Varying a nanobody against a bacterial GIY-YIG domain-containing protein

An asparagine on a strand, able both to donate and to accept hydrogen bonds, stood out among the nonpolar side chains of a site on a bacterial GIY-YIG domain-containing protein. A nanobody was varied against this target. All structures and outcomes were computed, with binding effects estimated from modelled interfaces rather than measured.

Target sequence: MAYHIYILQSIQTGRLYIGQTANLVSRLDRHNAGSVPSTKPYRPWNLIFSKEFLTRTEAIKEENRLKKLKSKDYILKYISAKASRL

Starting nanobody: QVQLVESGGGLVQAEGSLRLSCLVSGDFPSLSAMGWYRQAPGKQREFVARIISFDRTDYADSVRGRFTISKDNSKKTLYLQMGSLQPEDTAVYYCRLFSLWDYWGQGTQVTVSS

Structure prediction before any mutation:
Amino acid sequence: MAYHIYILQSIQTGRLYIGQTANLVSRLDRHNAGSVPSTKPYRPWNLIFSKEFLTRTEAIKEENRLKKLKSKDYILKYISAKASRL
Amino acid sequence: QVQLVESGGGLVQAEGSLRLSCLVSGDFPSLSAMGWYRQAPGKQREFVARIISFDRTDYADSVRGRFTISKDNSKKTLYLQMGSLQPEDTAVYYCRLFSLWDYWGQGTQVTVSS
Repeated sequence: MAYHIYILQSIQTGRLYIGQTANLVSRLDRHNAGSVPSTKPYRPWNLIFSKEFLTRTEAIKEENRLKKLKSKDYILKYISAKASRL
Repeated sequence: QVQLVESGGGLVQAEGSLRLSCLVSGDFPSLSAMGWYRQAPGKQREFVARIISFDRTDYADSVRGRFTISKDNSKKTLYLQMGSLQPEDTAVYYCRLFSLWDYWGQGTQVTVSS
């Protein structure tokens, strides 16, 4: 069982969203279908980063670290340092 | 690295049709959004069509109903089927892959004669 952290970028606004899921395909679709209230106003969303973890605990820990950054610039630096593009 | 190569442009008479292709070389990010933009002489590049995820599409009002965007992940190719072409559709058409670095193709010329 794999767990993913992911980062979405609003195509229109550049706004970022950070999340965790066991299924990237279905989760991305739910965001773009308008089924997630916090992301609905900024659709459409593009997946710009994901990283796989063996345990849910590691994924949640990393998700929380990313959410604490509170800065688009720091999040973009994290993506550049940790992994290549999708 | 990713490279985008457009093809399928050309000269066509008004009311005609063309199909543009954009071949993605390198790692193909099947979940990333892709799109088409165009630039007419003396104008800024403008949005034409975008496909998001598997099948969510968005079109500029000026092409809605006439153009269809699609993507074939197995062939690593983005398509733009253009129908009912008019002289104002004359432009260089560019393929775009939405990513952290944003990739663009070199463009393919479409010329619609009256």

Numbering ran sequentially along each chain, not by an antibody scheme, and all replacements were in the nanobody. Initially, the target's Asn46 made backbone hydrogen bonds with nanobody Ala33 in the CDR1 loop and Phe98 in CDR3. This design served as the current lead until a variant outranked it.

Isoleucine 52 to alanine with arginine 56 to phenylalanine ranked lower. In CDR2, Ile52 had rested against target Pro44, while Arg56 had formed a salt bridge with target Asp29 and touched target Asn32 and Ala33. The variant could not be placed reliably. Lost packing or lost charge pairing might have been responsible.

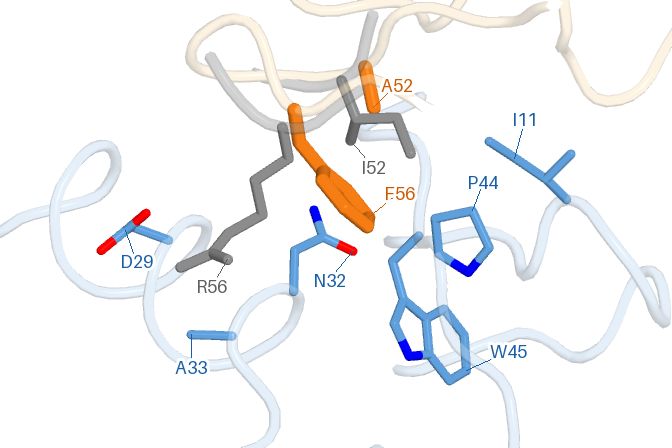
Isoleucine 52 to alanine and arginine 56 to phenylalanine near target Pro44 and Asp29, with old side chains gray, new ones orange and target residues blue. Only one of the repeated predictions is pictured each time, with dashes for its possible hydrogen bonds; the text counts only contacts that most of the models share.

Leucine 31 to proline, serine 99 to glycine and leucine 100 to isoleucine were together predicted to stabilize the complex, and became the current lead. The nanobody shifted, and position 31 in CDR1 left target Leu24, Val25 and Leu47 for Ile48. In CDR3, Gly99 gained a backbone hydrogen bond to target Gln9, and Ile100 kept the contact with target Ile79. Nanobody Ser53 gained a backbone bond to target Asn46 as Ala33 lost its own. No single replacement could be credited.

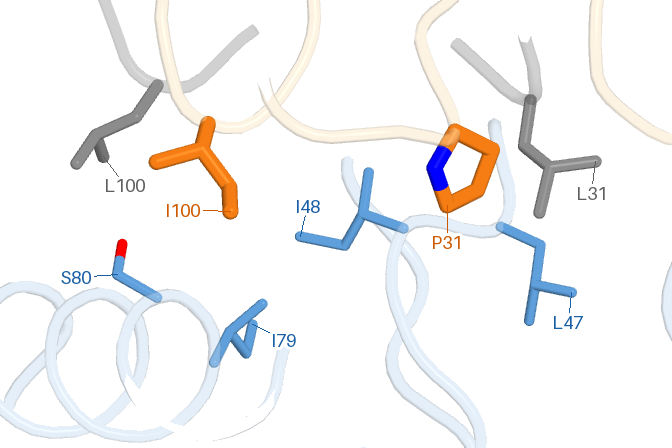
Leucine 31 to proline and leucine 100 to isoleucine near target Ile48 and Ile79, with the old nanobody laid onto the new pose.

Serine 30 to threonine with phenylalanine 98 to isoleucine was computed to be unfavorable. Thr30, like the serine, only grazed the target's C-terminal tail. Phe98 had lain against target Gln9 and Ile11, whereas Ile98 retained only Ile11. Nanobody Ala33 and Arg50 also lost their packing on target Ile11 and Pro44, respectively, suggesting a looser fit nearby.

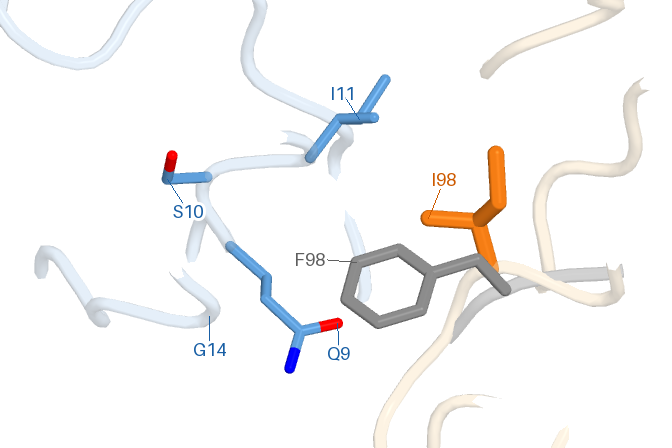
Phenylalanine 98 to isoleucine beside target Gln9 and Ile11.

Phenylalanine 28 to tyrosine with proline 31 to glycine was far less likely to bind, by the model. Phe28 in CDR1 had made no lasting contact, but Pro31 had leaned on target Ile48. No dependable arrangement emerged, perhaps because glycine removed both the packing and the stiffness of the proline ring in this version of the loop.

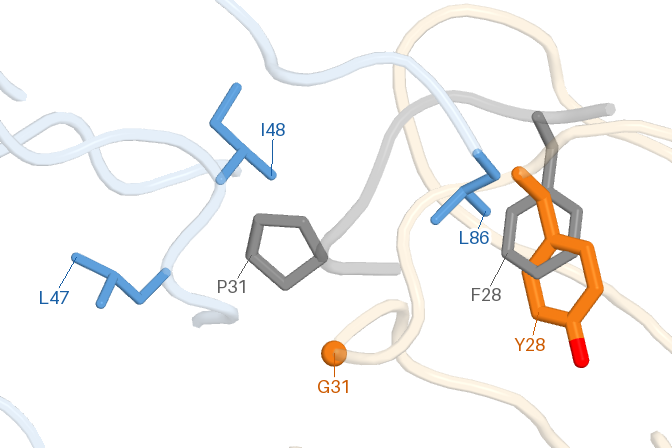
Phenylalanine 28 to tyrosine and proline 31 to glycine, laid onto the earlier pose near target Ile48 and Leu86.

Serine 30 to threonine with serine 32 to proline ranked lower. Thr30 gained a hydrogen bond to the backbone of target Ile48 and packed against Ile48 and Leu86, while position 32 still only brushed target Asn46. However, nanobody Phe98 lost target Gln9, and Ile100 lost target Ile79. The losses in CDR3 apparently outweighed the gains in CDR1.

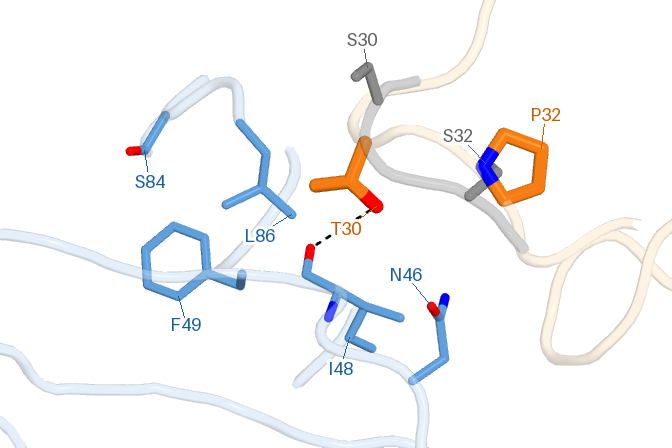
Serine 30 to threonine and serine 32 to proline near target Asn46, Ile48 and Leu86.

Proline 29 to leucine was predicted to be severely damaging. The proline had lacked a steady contact, and the leucine reached target Leu47, but the whole nanobody moved. Its backbone bond to target Asn46 reverted from Ser53 to Ala33, and its Asp55 approached target Asp29. Repulsion between these negative charges probably added to the cost.

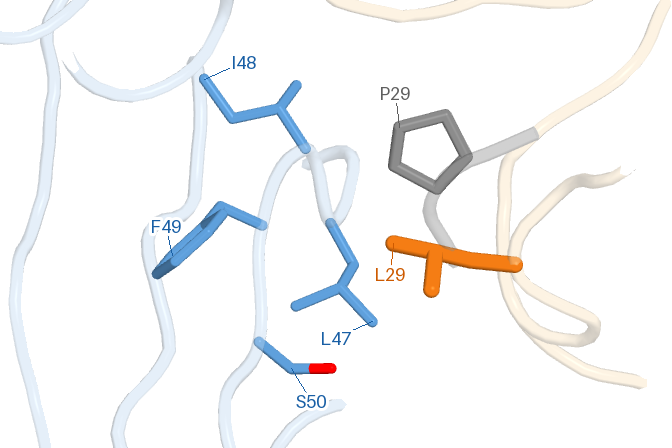
Proline 29 to leucine near target Leu47 and Ile48, with the old nanobody laid onto the new pose.

Aspartate 27 to glutamate with phenylalanine 54 to glutamate ranked far lower. Asp27 had no regular partner, whereas Phe54 in CDR2 had covered target Leu24, Val25, Leu28 and Leu47. The variant found no convincing position. The likelier cause lay at 54, since a carboxylate gives up water at great cost against a hydrophobic patch.

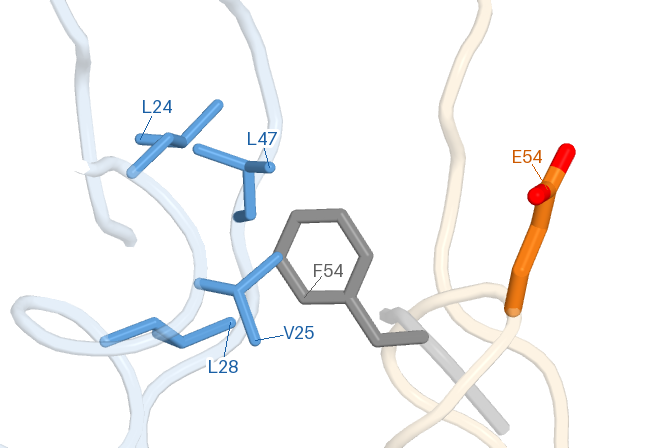
Phenylalanine 54 to glutamate beside target Leu24, Val25, Leu28 and Leu47.

Arginine 56 to asparagine was predicted to destabilize the complex greatly, and left the nanobody's placement uncertain. Short, neutral asparagine could not reproduce the salt bridge to target Asp29. Because this replacement came alone, it was good evidence that the long, positive side chain mattered.

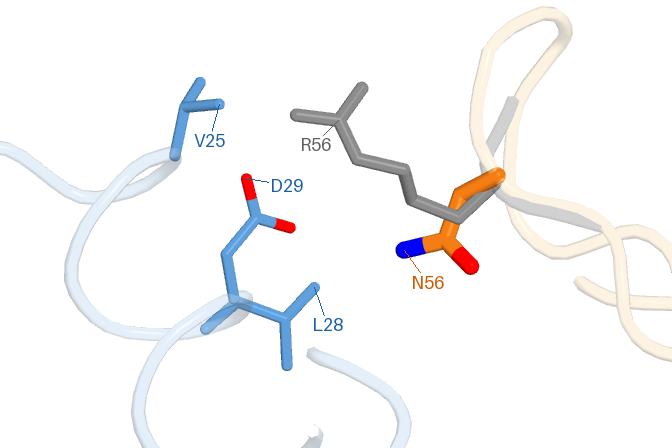
Arginine 56 to asparagine, laid onto the earlier pose near target Leu28 and Asp29.

Phenylalanine 98 to alanine was computed to be favorable and was carried forward. The ring had packed against target Gln9 and Ile11, while alanine merely skimmed target Ile11 and Asn46. The contacts did not explain the gain, although a bulky side chain may have been awkward to accommodate here.

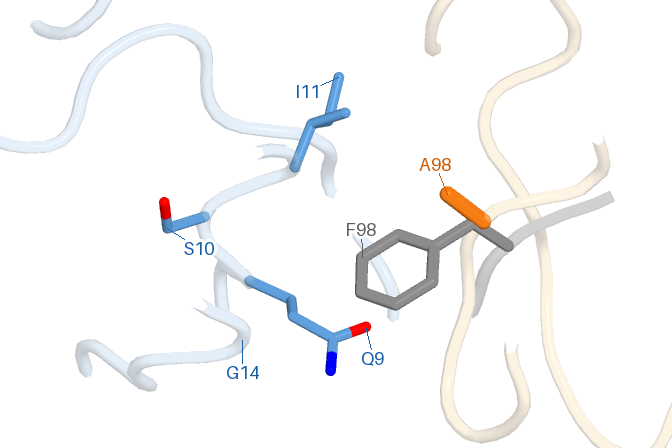
Phenylalanine 98 to alanine beside target Gln9 and Ile11.

Proline 31 to glycine, on its own, ranked far below the current lead. With the ring that had touched target Ile48 removed, no trustworthy pose was found. This suggested that glycine could also have accounted for the earlier drop alongside Tyr28.

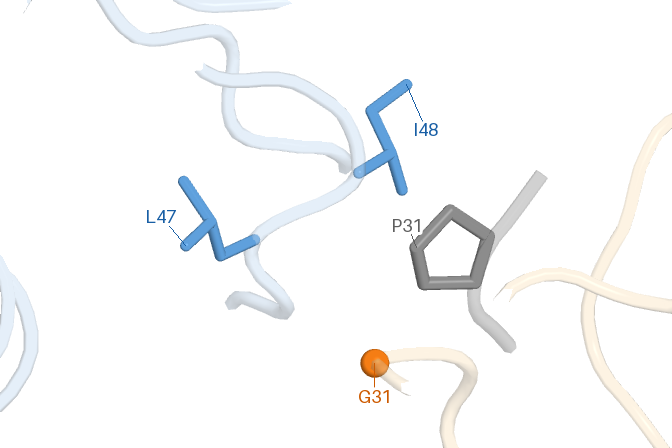
Proline 31 to glycine, laid onto the earlier pose near target Leu47 and Ile48.

Arginine 50 to histidine with serine 53 to threonine was more likely to bind, by the model, and became the current lead. His50 preserved the packing on target Pro44. Thr53 kept serine's hydrogen bonds to target Asn46 and the Leu47 backbone, and added packing on Leu47, plausibly through its extra methyl group. Nanobody Ile52 also settled against target Asn46.

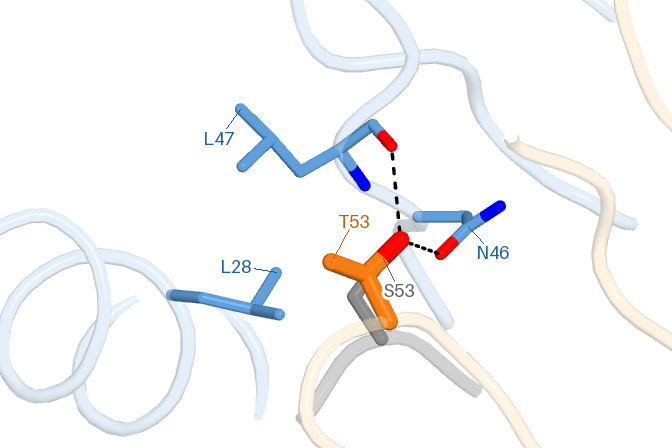
Serine 53 to threonine beside target Leu28, Asn46 and Leu47.

Proline 29 to leucine, repeated in this background, was predicted to be tolerated but no better, and was not kept. Where proline had no steady partner, leucine made only glancing contact with target Ser80 and Ala83. Its earlier penalty thus seemed to depend on the surrounding sequence.

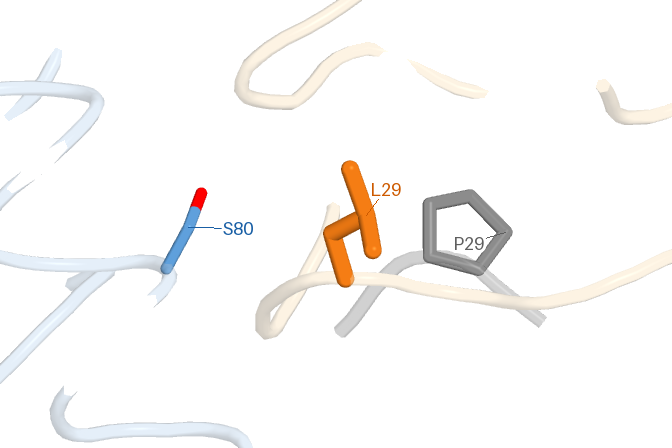
Proline 29 to leucine near target Ser80, with the old nanobody laid onto the new pose.

Serine 30 to aspartate with threonine 53 to serine was computed to be unfavorable. Neither residue at 30 engaged the target consistently. Ser53 retained the hydrogen bonds but lost the packing on target Leu47, which supported a role for the methyl group without excluding a cost from aspartate.

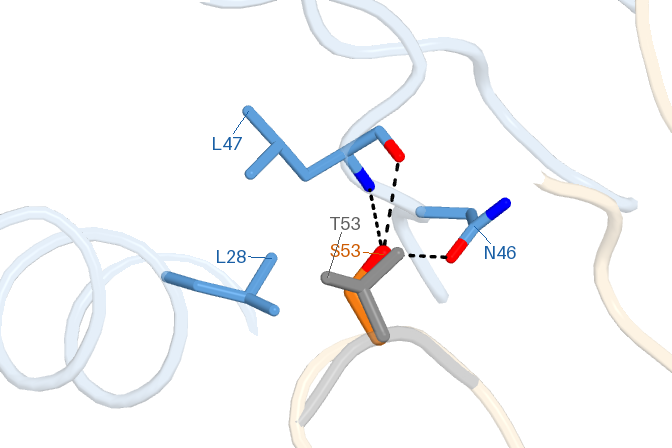
Threonine 53 to serine beside target Leu28, Asn46 and Leu47.

Proline 29 to leucine with proline 31 to glycine ranked higher and became the current lead. Leu29 packed against target Arg85, and position 31 traded its contact with target Ile48 for a backbone hydrogen bond to Asn46. Nanobody Phe28 and Ser30 now bonded backbone to backbone with target Leu86 and Ser84, respectively, and Phe28 also packed on Leu86. Neither replacement had helped alone, so removing both prolines probably let CDR1 adopt a shape that matched the tail.

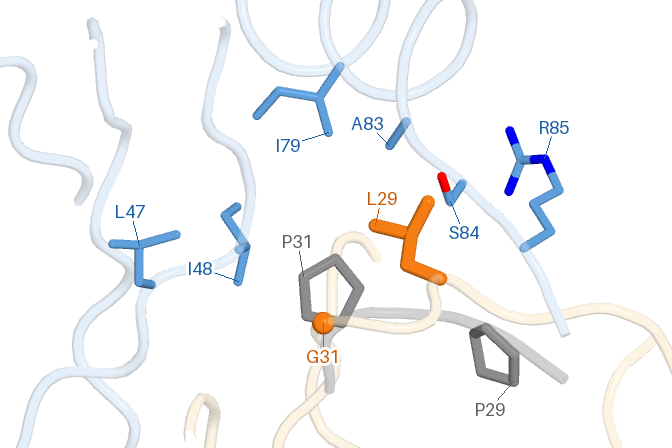
Proline 29 to leucine and proline 31 to glycine near target Ile48, Ser84 and Arg85.

Serine 32 to lysine with phenylalanine 54 to tyrosine was predicted to be strongly damaging. Lys32 remained at the fringe of target Asn46, and Tyr54 covered the same hydrophobic patch as phenylalanine. Yet nanobody Phe28 and Ser30 lost their backbone pairing with the target's tail. That loss may have explained the drop, but the local contacts did not reveal which replacement caused it.

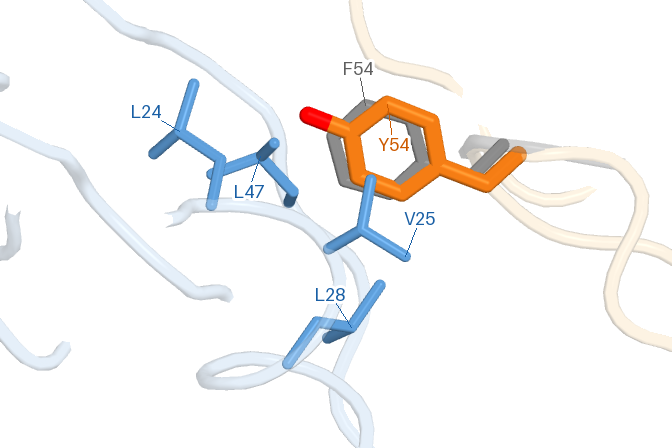
Phenylalanine 54 to tyrosine beside target Leu24, Val25, Leu28 and Leu47.

Serine 30 to aspartate, alanine 98 to leucine and glycine 99 to alanine together were far less likely to bind, by the model. Asp30 lost serine's hydrogen bonds to target Ser84, and Ala99 lost the backbone bond to target Gln9. The bond from Phe28 to target Leu86 and the packing of Leu29 on target Arg85 also disappeared. Leu98 packed on target Gln9 and Ile11, and Ile100 gained a backbone bond to Gln9, but these gains apparently could not offset the loosened tail.

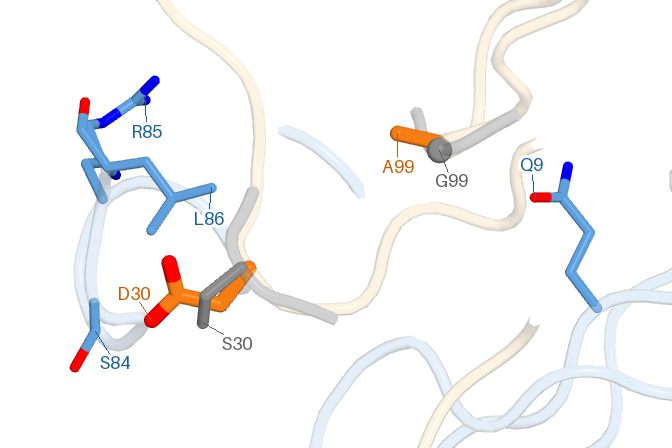
Serine 30 to aspartate and glycine 99 to alanine near target Gln9, Ser84 and Leu86.

The best design overall carried Leu29, Gly31, His50, Thr53, Ala98, Gly99 and Ile100. It ranked far above the start, and its interface was predicted with confidence.

Final nanobody: QVQLVESGGGLVQAEGSLRLSCLVSGDFLSGSAMGWYRQAPGKQREFVAHIITFDRTDYADSVRGRFTISKDNSKKTLYLQMGSLQPEDTAVYYCRLAGIWDYWGQGTQVTVSS

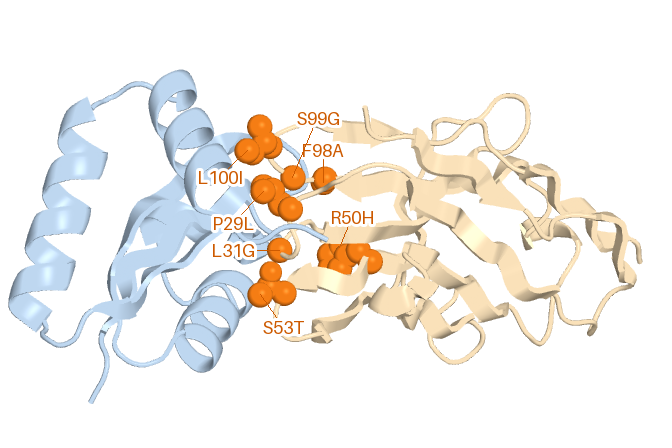
The final complex, with the target pale blue, the nanobody pale orange and side chains that differ from the start as orange spheres.

The predictions favored a CDR2 that matched the varied chemistry of the site: threonine at 53 to bond with target Asn46 and pack on Leu47, phenylalanine at 54 on the hydrophobic patch, and arginine at 56 opposite target Asp29. Histidine at 50 and isoleucine at 52 supplied nearby packing. In CDR3, they favored a small residue at 98, glycine at 99 with its backbone bonded to target Gln9, and an aliphatic side chain at 100 against target Leu76, Ile79 and Ser80.

In CDR1, the predictions favored Leu29 and Gly31 as a pair, with Phe28 and Ser30 bonded to the backbone of the target's tail. They argued against glycine at 31 while proline remained at 29, and against giving up the arginine at 56. With less certainty, because these replacements came in combinations, they also disfavored glutamate or tyrosine at 54, isoleucine or leucine at 98, and replacing the serines at 30 and 32.